# Fitting a nanobody to the charged and greasy face of a nucleotidyltransferase

The site on this bacterial nucleotidyltransferase posed a problem of mixed chemistry. Aspartates and glutamates lay close to lysine and arginine, with isoleucines and a phenylalanine among them. A binder had to cover the hydrocarbon without stranding charged groups away from water or a partner.

Target sequence: MALRQEILSTLKQAKNALTDRYGIQALALFGSYSREDANTDSDVDILVELKSPIGIRFIDLADELETLLHRKVDLVSRNGIKPKYFASIERDLIYV

Starting nanobody: QVKLEESGGGLVQAGGSLRLSCAASGRTFDIYLMGWFRQTPGKERELVAAIFRRGRFPHYADSVKGRFTISRDNAKSTVYLQMNSLKPEDTAVYYCAARLFLRSPLYWGPGTQVTVSS

The predicted pose of the binder on its target:
């Protein structure tokens, strides 16, 4: 089963609603699920670009993504990540 | 059924550093998310930094990115905030927060005052 494609399809279908609710400019998968080397303990690594800071709702966004994916999520915002860490994940990014 | 307690706050001159700690006690298995918020009088709490269970890619507010570092020690159920190059605008009450599992309420600590003098 292509677990990566299942995750990407779920994110693609949810993107418009999440964008309307949270002001998302971009949504991407990265990390072990993007590389297809995840194990059963792996979190789904998701990068989001936000129009403006959303404060505590960042936690609500992470919870909503976990509900949609039925998996633990490690949510990262593009503006919230240090440039060195962004460079380390850039090649793994799959935007939906 | 989690209790959070912050420590490490205080008075520091601009350009200085402080390290905040937040220890979780009680039912602390596998805390999903820990983070730091701050609040000045008359404003809403703002997210400063958050770190998920694995701690690989912390999230930071733009205003602190490059100056603050969040880390967590899951074995001790503790989160840290290293604050460097402090500015007077960093003056606030800093609150630790935790979410134990999906959809659980946020638990809050009582807060610790950080005051940065010019």
């Amino acid at each position: 089963m292509a677990l990566r494609q299942e995750i990407l399809s779920t994110l693609k279908q949810a993107k418009n609603a999440l964008t309307d609710r949270y002001g998302i400019q971009a949504l991407a998968l990265f990390g072990s699920y993007s590389r297809e080397d995840a194990n059963t303990d792996s979190d789904v690594d998701i990068l989001v670009e936000l129009k403006s800071p959303i404060g505590i709702r960042f936690i609500d966004l992470a919870d909503e993504l976990e509900t949609l994916l039925h998996r633990k999520v490690d949510l990262v915002s593009r503006n919230g990540i240090k440039p060195k860490y962004f460079a380390s994940i850039e090649r793994d990014l799959i935007y939906v | 059924q989690v209790k959070l307690e912050e420590s490490g706050g205080g008075l520091v001159q601009a350009g200085g550093s402080l390290r905040l700690s937040c220890a979780a006690s009680g039912r602390t298995f596998d805390i999903y998310l820990m983070g730091w918020f701050r609040q000045t009088p008359g404003k809403e709490r703002e997210l400063v930094a958050a770190i998920f269970r694995r701690g690989r890619f912390p999230h930071y507010a733009d205003s602190v990115k490059g100056r603050f570092t969040i880390s967590r020690d899951n074995a001790k159920s503790t989160v840290y905030l290293q604050m460097n190059s402090l500015k007077p605008e960093d003056t606030a009450v800093y609150y630790c927060a935790a979410r134990l599992f999906l959809r659980s309420p946020l638990y809050w600590g009582p807060g610790t005052q950080v005051t940065v003098s010019s």

Residues are numbered sequentially along each chain, not by an antibody scheme. Every structure and binding outcome here was computed, with no experimental affinity measurement behind it. A script chose the replacements, and each candidate was built on and compared with the incumbent, the best design up to that point. The first incumbent, the starting nanobody, could not be placed on the target with confidence.

## Charged positions in the binder's loops

D30T, in CDR1, left predicted binding unchanged. It exchanged a negative charge for a small hydroxyl-bearing side chain, but neither version docked convincingly, so there were no contacts to compare.

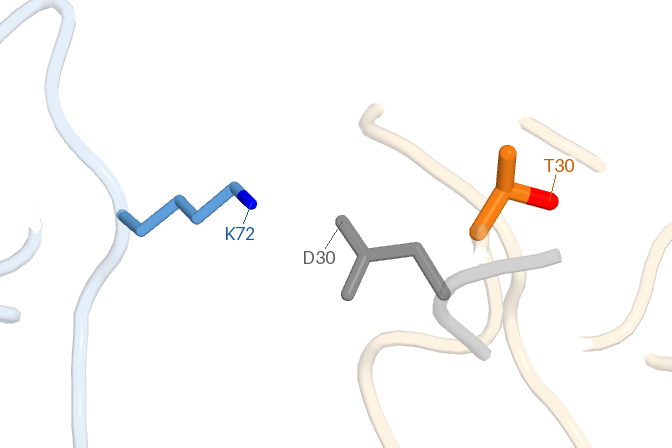
D30T near the target's Lys72, with the old side chain in gray, the new one in orange and target residues in blue. Each close-up shows one of several predicted models, with close polar atoms joined by dashes; only those that persist from model to model count as bonds in the text.

R99M, in CDR3, ranked lower. Methionine kept much of arginine's length without its charge. With both placements uncertain, the drop could not be traced to any interaction.

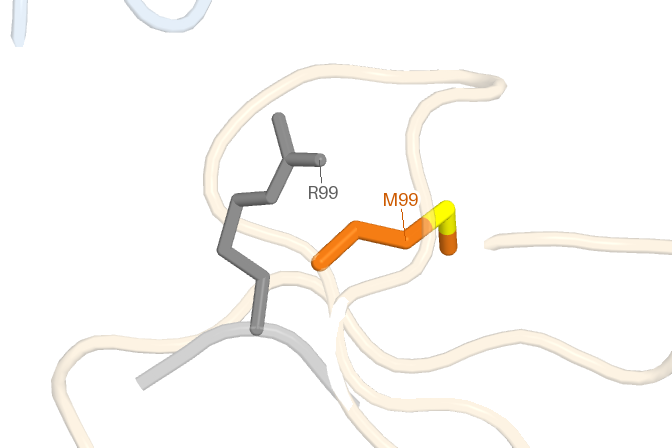
R99M, with the old binder laid onto the new pose and no target residue close enough to draw.

With D30N, predicted affinity was about the same. The amide was a neutral look-alike of aspartate, and the pose remained unresolved. Neither way of removing this charge had helped, and the binder kept Asp30.

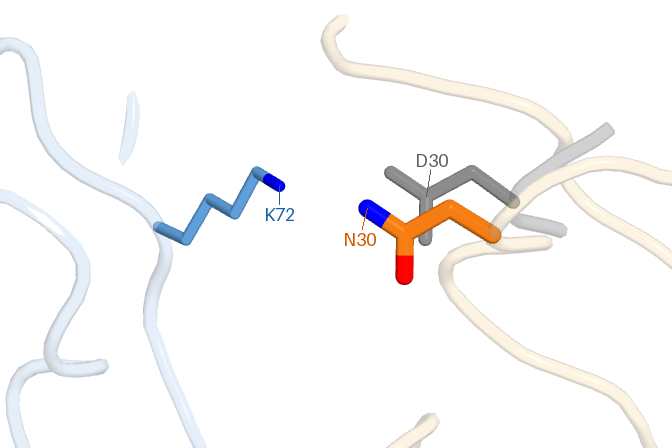
D30N beside the target's Lys72.

## Around the target's Lys72

R53E, in CDR2, improved predicted binding. A credible pose emerged, in which the binder's Glu53 formed a salt bridge with the target's Lys72. Reversing the charge next to a lysine plausibly helped the loop settle, and this candidate became the incumbent.

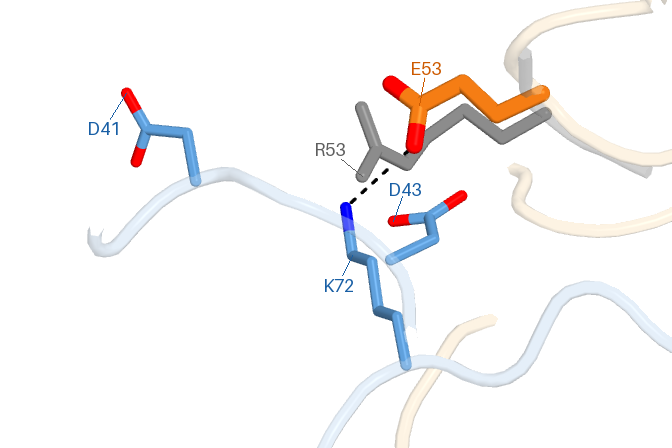
R53E with the target's Asp41, Asp43 and Lys72.

Predicted affinity was higher with Y32Q, in CDR1. The binder's tyrosine had rested against the target's Glu66, Lys72 and Val73 and hydrogen-bonded to the Val73 backbone. Glutamine preserved that bond and the packing on Lys72, while adding a hydrogen bond to Glu66. A slim, flexible amide seemed to suit this polar spot better than a ring. The new incumbent carried Y32Q/R53E.

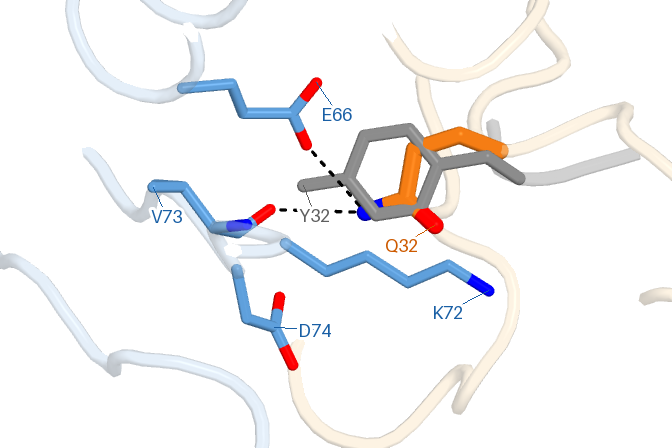
Y32Q among the target's Glu66, Lys72, Val73 and Asp74.

## The target's acidic helix

F101L, in CDR3, sharply reduced predicted binding. The binder's Phe101 had lain against the target's Glu66, Arg71 and Lys72, whereas leucine made no lasting contact. The binder's Arg99 also lost its packing on the target's Asp63. Long charged side chains have hydrocarbon stems, and a flat ring probably covered them in a way that a shorter, branched group could not.

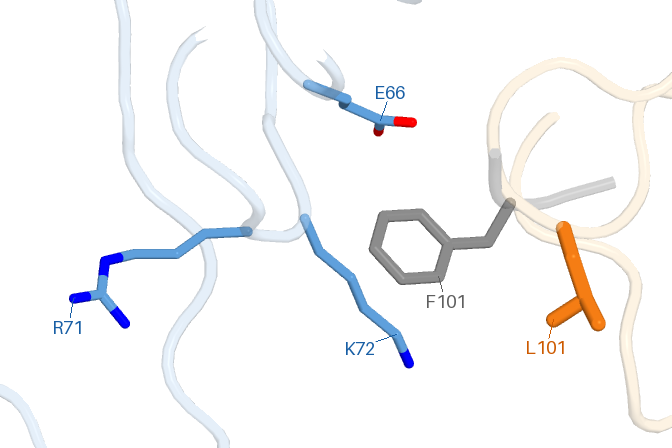
F101L facing the target's Glu66, Arg71 and Lys72.

L33R, in CDR1, ranked lower. The binder's leucine had packed on the target's Ile59. Arginine lay instead along Ala62 and Asp63, forming salt bridges with Asp63 and Glu66. Other contacts appeared too, but the binder's Gln32 lost its hydrogen bonds and its packing on the target's Lys72. The new charge pairs apparently could not repay the loss of a hydrophobic contact and the disturbance next door.

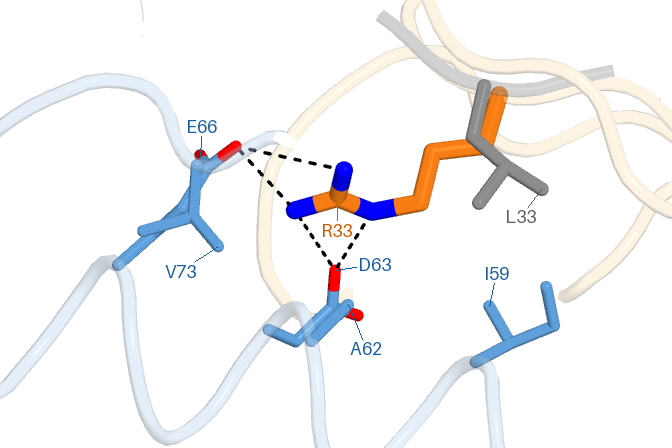
L33R with the target's Ile59, Ala62, Asp63, Glu66 and Val73.

Predicted affinity was far lower with F101G. Glycine had no side chain to put against the target's Glu66, Arg71 and Lys72, and the position no longer touched the target steadily. Together with the leucine result, this suggested that the ring's reach and breadth mattered.

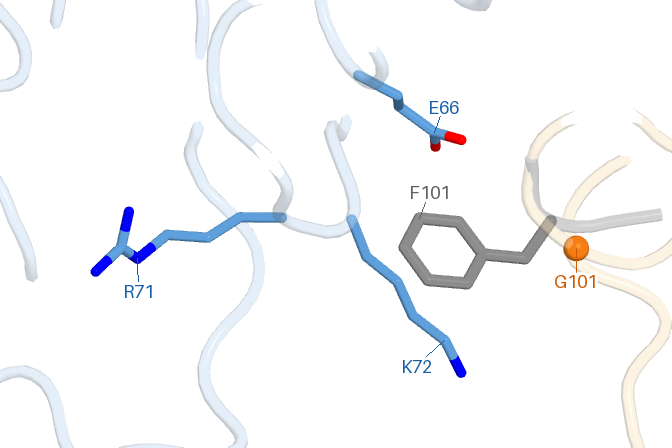
F101G opposite the target's Glu66, Arg71 and Lys72.

R103K, in CDR3, made no real difference to predicted binding. The binder's arginine had only grazed the target's Asp63, and lysine found no stable partner. There was presumably little to lose in this charge-preserving replacement, and the incumbent stayed.

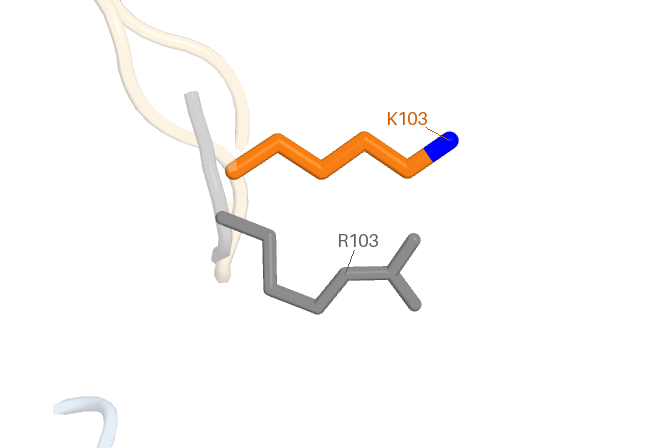
R103K, with no target residue near enough to be shown.

R99S was expected to reduce affinity. The binder's Arg99 had been doing double duty, packing against the target's Ile59 and Asp63 while forming a salt bridge with Asp63. Serine merely brushed Ile59. Since the longer methionine had also ranked lower, albeit in the starting design, charge probably counted as well as reach.

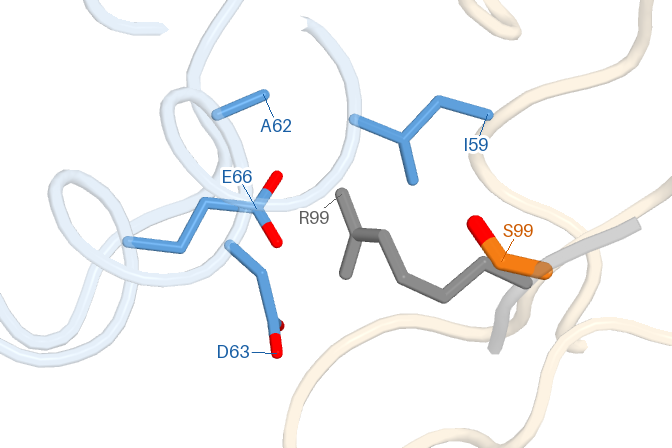
R99S near the target's Ile59, Ala62, Asp63 and Glu66.

L102Q, also in CDR3, ranked far lower. The binder's Leu102 had packed against the target's Glu66, and with glutamine the whole complex lost its reliable pose. That modest contact hardly explained so large an effect, though a nonpolar side chain may have helped hold the loop against the helix.

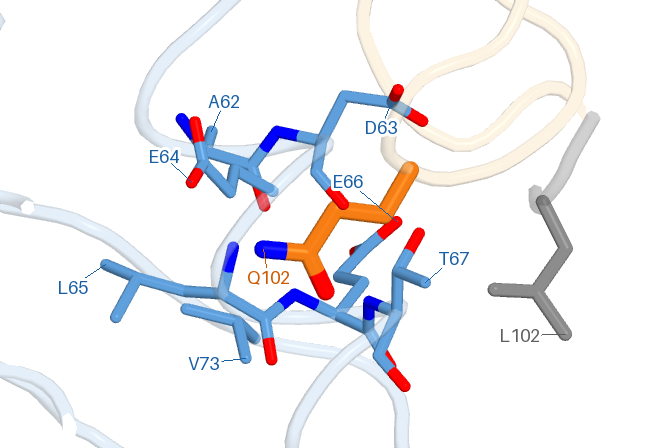
L102Q laid onto the earlier design's pose, with the target's Ala62 through Thr67 and Val73.

## Ile56, Phe58 and the helix beyond

Predicted binding was reduced by L106F, in CDR3. The binder's leucine had fitted against the target's Ile56 and Ile59, but phenylalanine scarcely reached either. The pose shifted, creating some contacts elsewhere while costing the binder's Gln32 its hold on the target's Glu66, Lys72 and Val73. The larger, stiffer side chain seemed a poor match for this patch, hydrophobic though it was.

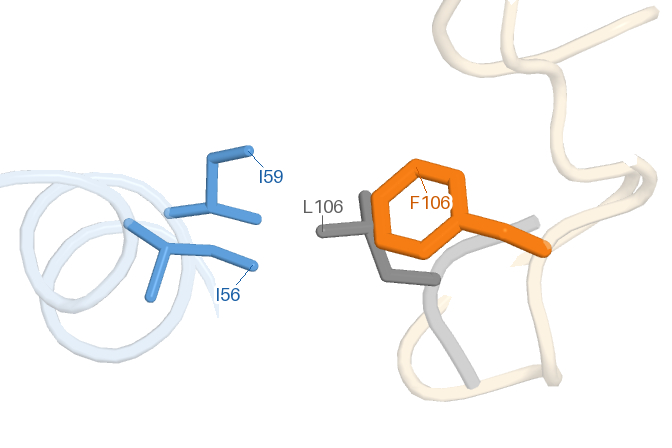
L106F beside the target's Ile56 and Ile59.

H59W, in CDR2, lowered predicted affinity. The binder's histidine had packed on the target's Phe58 and hydrogen-bonded to Ser77, and tryptophan retained only the packing. Nearby contacts were reshuffled, and a backbone hydrogen bond between the binder's Tyr60 and the target's Gly80 disappeared. The bulkier ring may have nudged this edge of the interface out of alignment.

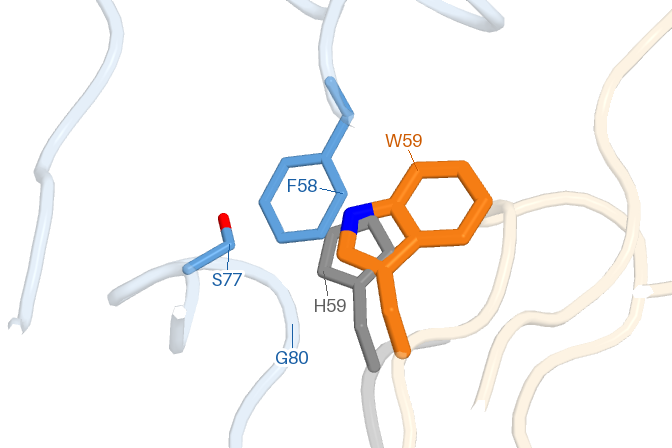
H59W with the target's Phe58, Ser77 and Gly80.

L102K was expected to reduce affinity greatly. Lysine could in principle have paired with the target's Glu66, where leucine had packed, yet no dependable pose emerged. A neutral polar replacement and a charged one had now fared alike, suggesting a need for hydrophobic packing even beside an acid.

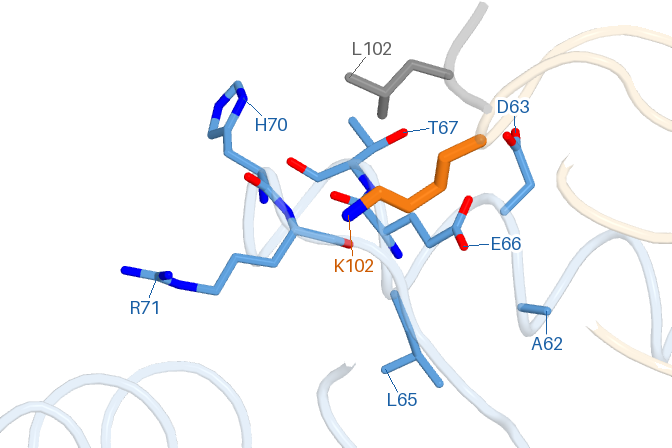
L102K laid onto the earlier design's pose, near the target's Asp63, Glu66, Thr67, His70 and Arg71.

## CDR2 against the target's loop and strands

E53R greatly improved predicted binding. The binder gave up its salt bridge to the target's Lys72, and the restored Arg53 formed salt bridges with Asp41 and Asp43, plus a hydrogen bond to the Asp41 backbone. These apparently outweighed the like charge of Lys72 nearby. The binder's Gln32 also switched its hydrogen bond from the target's Glu66 to Asp43.

This undid an earlier gain, but in a different context. Arginine had yielded no convincing pose alongside the binder's Tyr32, so its value seemed to depend on Gln32. The candidate became the incumbent.

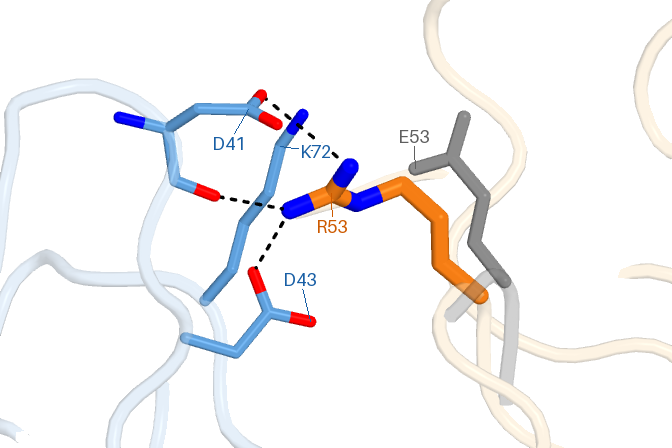
E53R with the target's Asp41, Asp43 and Lys72.

F52L, in CDR2, ranked far lower. The binder's Phe52 had spanned the target's Phe58, Ala62, Asp74 and Leu75, and with leucine the complex could no longer be placed with confidence. The ring was probably an anchor between helix and strand, too broad for leucine to mimic.

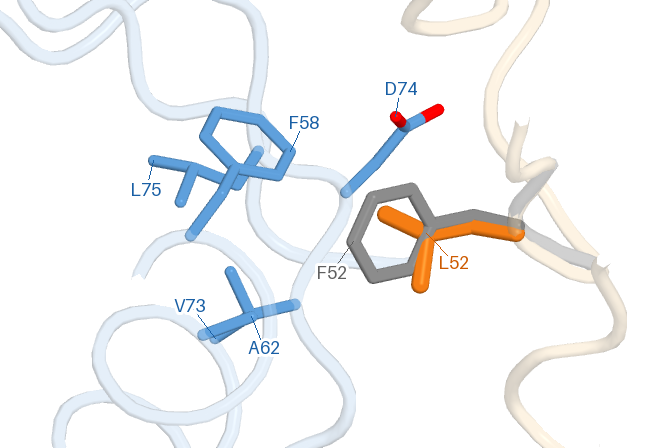
F52L laid onto the earlier design's pose, with the target's Phe58, Ala62, Val73, Asp74 and Leu75.

## The whole interface

The best design overall was the one produced by E53R: QVKLEESGGGLVQAGGSLRLSCAASGRTFDIQLMGWFRQTPGKERELVAAIFRRGRFPHYADSVKGRFTISRDNAKSTVYLQMNSLKPEDTAVYYCAARLFLRSPLYWGPGTQVTVSS

It ranked far higher than the start and had a confidently modelled interface. Because position 53 had returned to arginine, the entire difference came down to Y32Q.

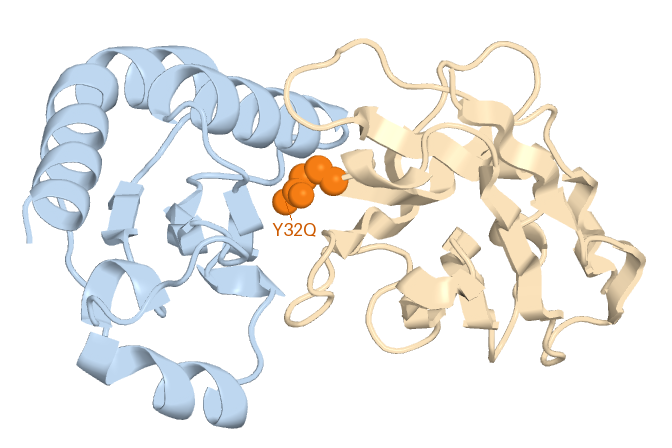
The final complex, with the target in pale blue, the binder in pale orange and the side chain that differs from the start as orange spheres.

The predictions favored a binder with aromatic rings at Phe52, over the target's Phe58 and Leu75, and at Phe101, across its Glu66, Arg71 and Lys72. They favored leucine at binder position 102, against the target's Glu66 and Thr67, and at 33, against its Ile59. The binder's framework residues Phe37 and Leu47 also covered the target's Ile56 and Ile59, although neither was varied.

Around that core, the preferred polar arrangement was the binder's Gln32 bonding to the target's Asp43 and Val73 backbone, with Arg53 reaching the target's Asp41 and Asp43. The binder's Arg99 supplied both length and charge, packing on the target's Ile59 and Asp63 and, in the final model, pairing with Asp60. Binder positions 30 and 103 were indifferent to the replacements tried.

The predictions argued against shrinking either phenylalanine, stripping the charge from the binder's Arg99, adding bulk at its His59 or Leu106, and trading Leu33 or Leu102 for a polar or charged side chain, even with a target acid within reach.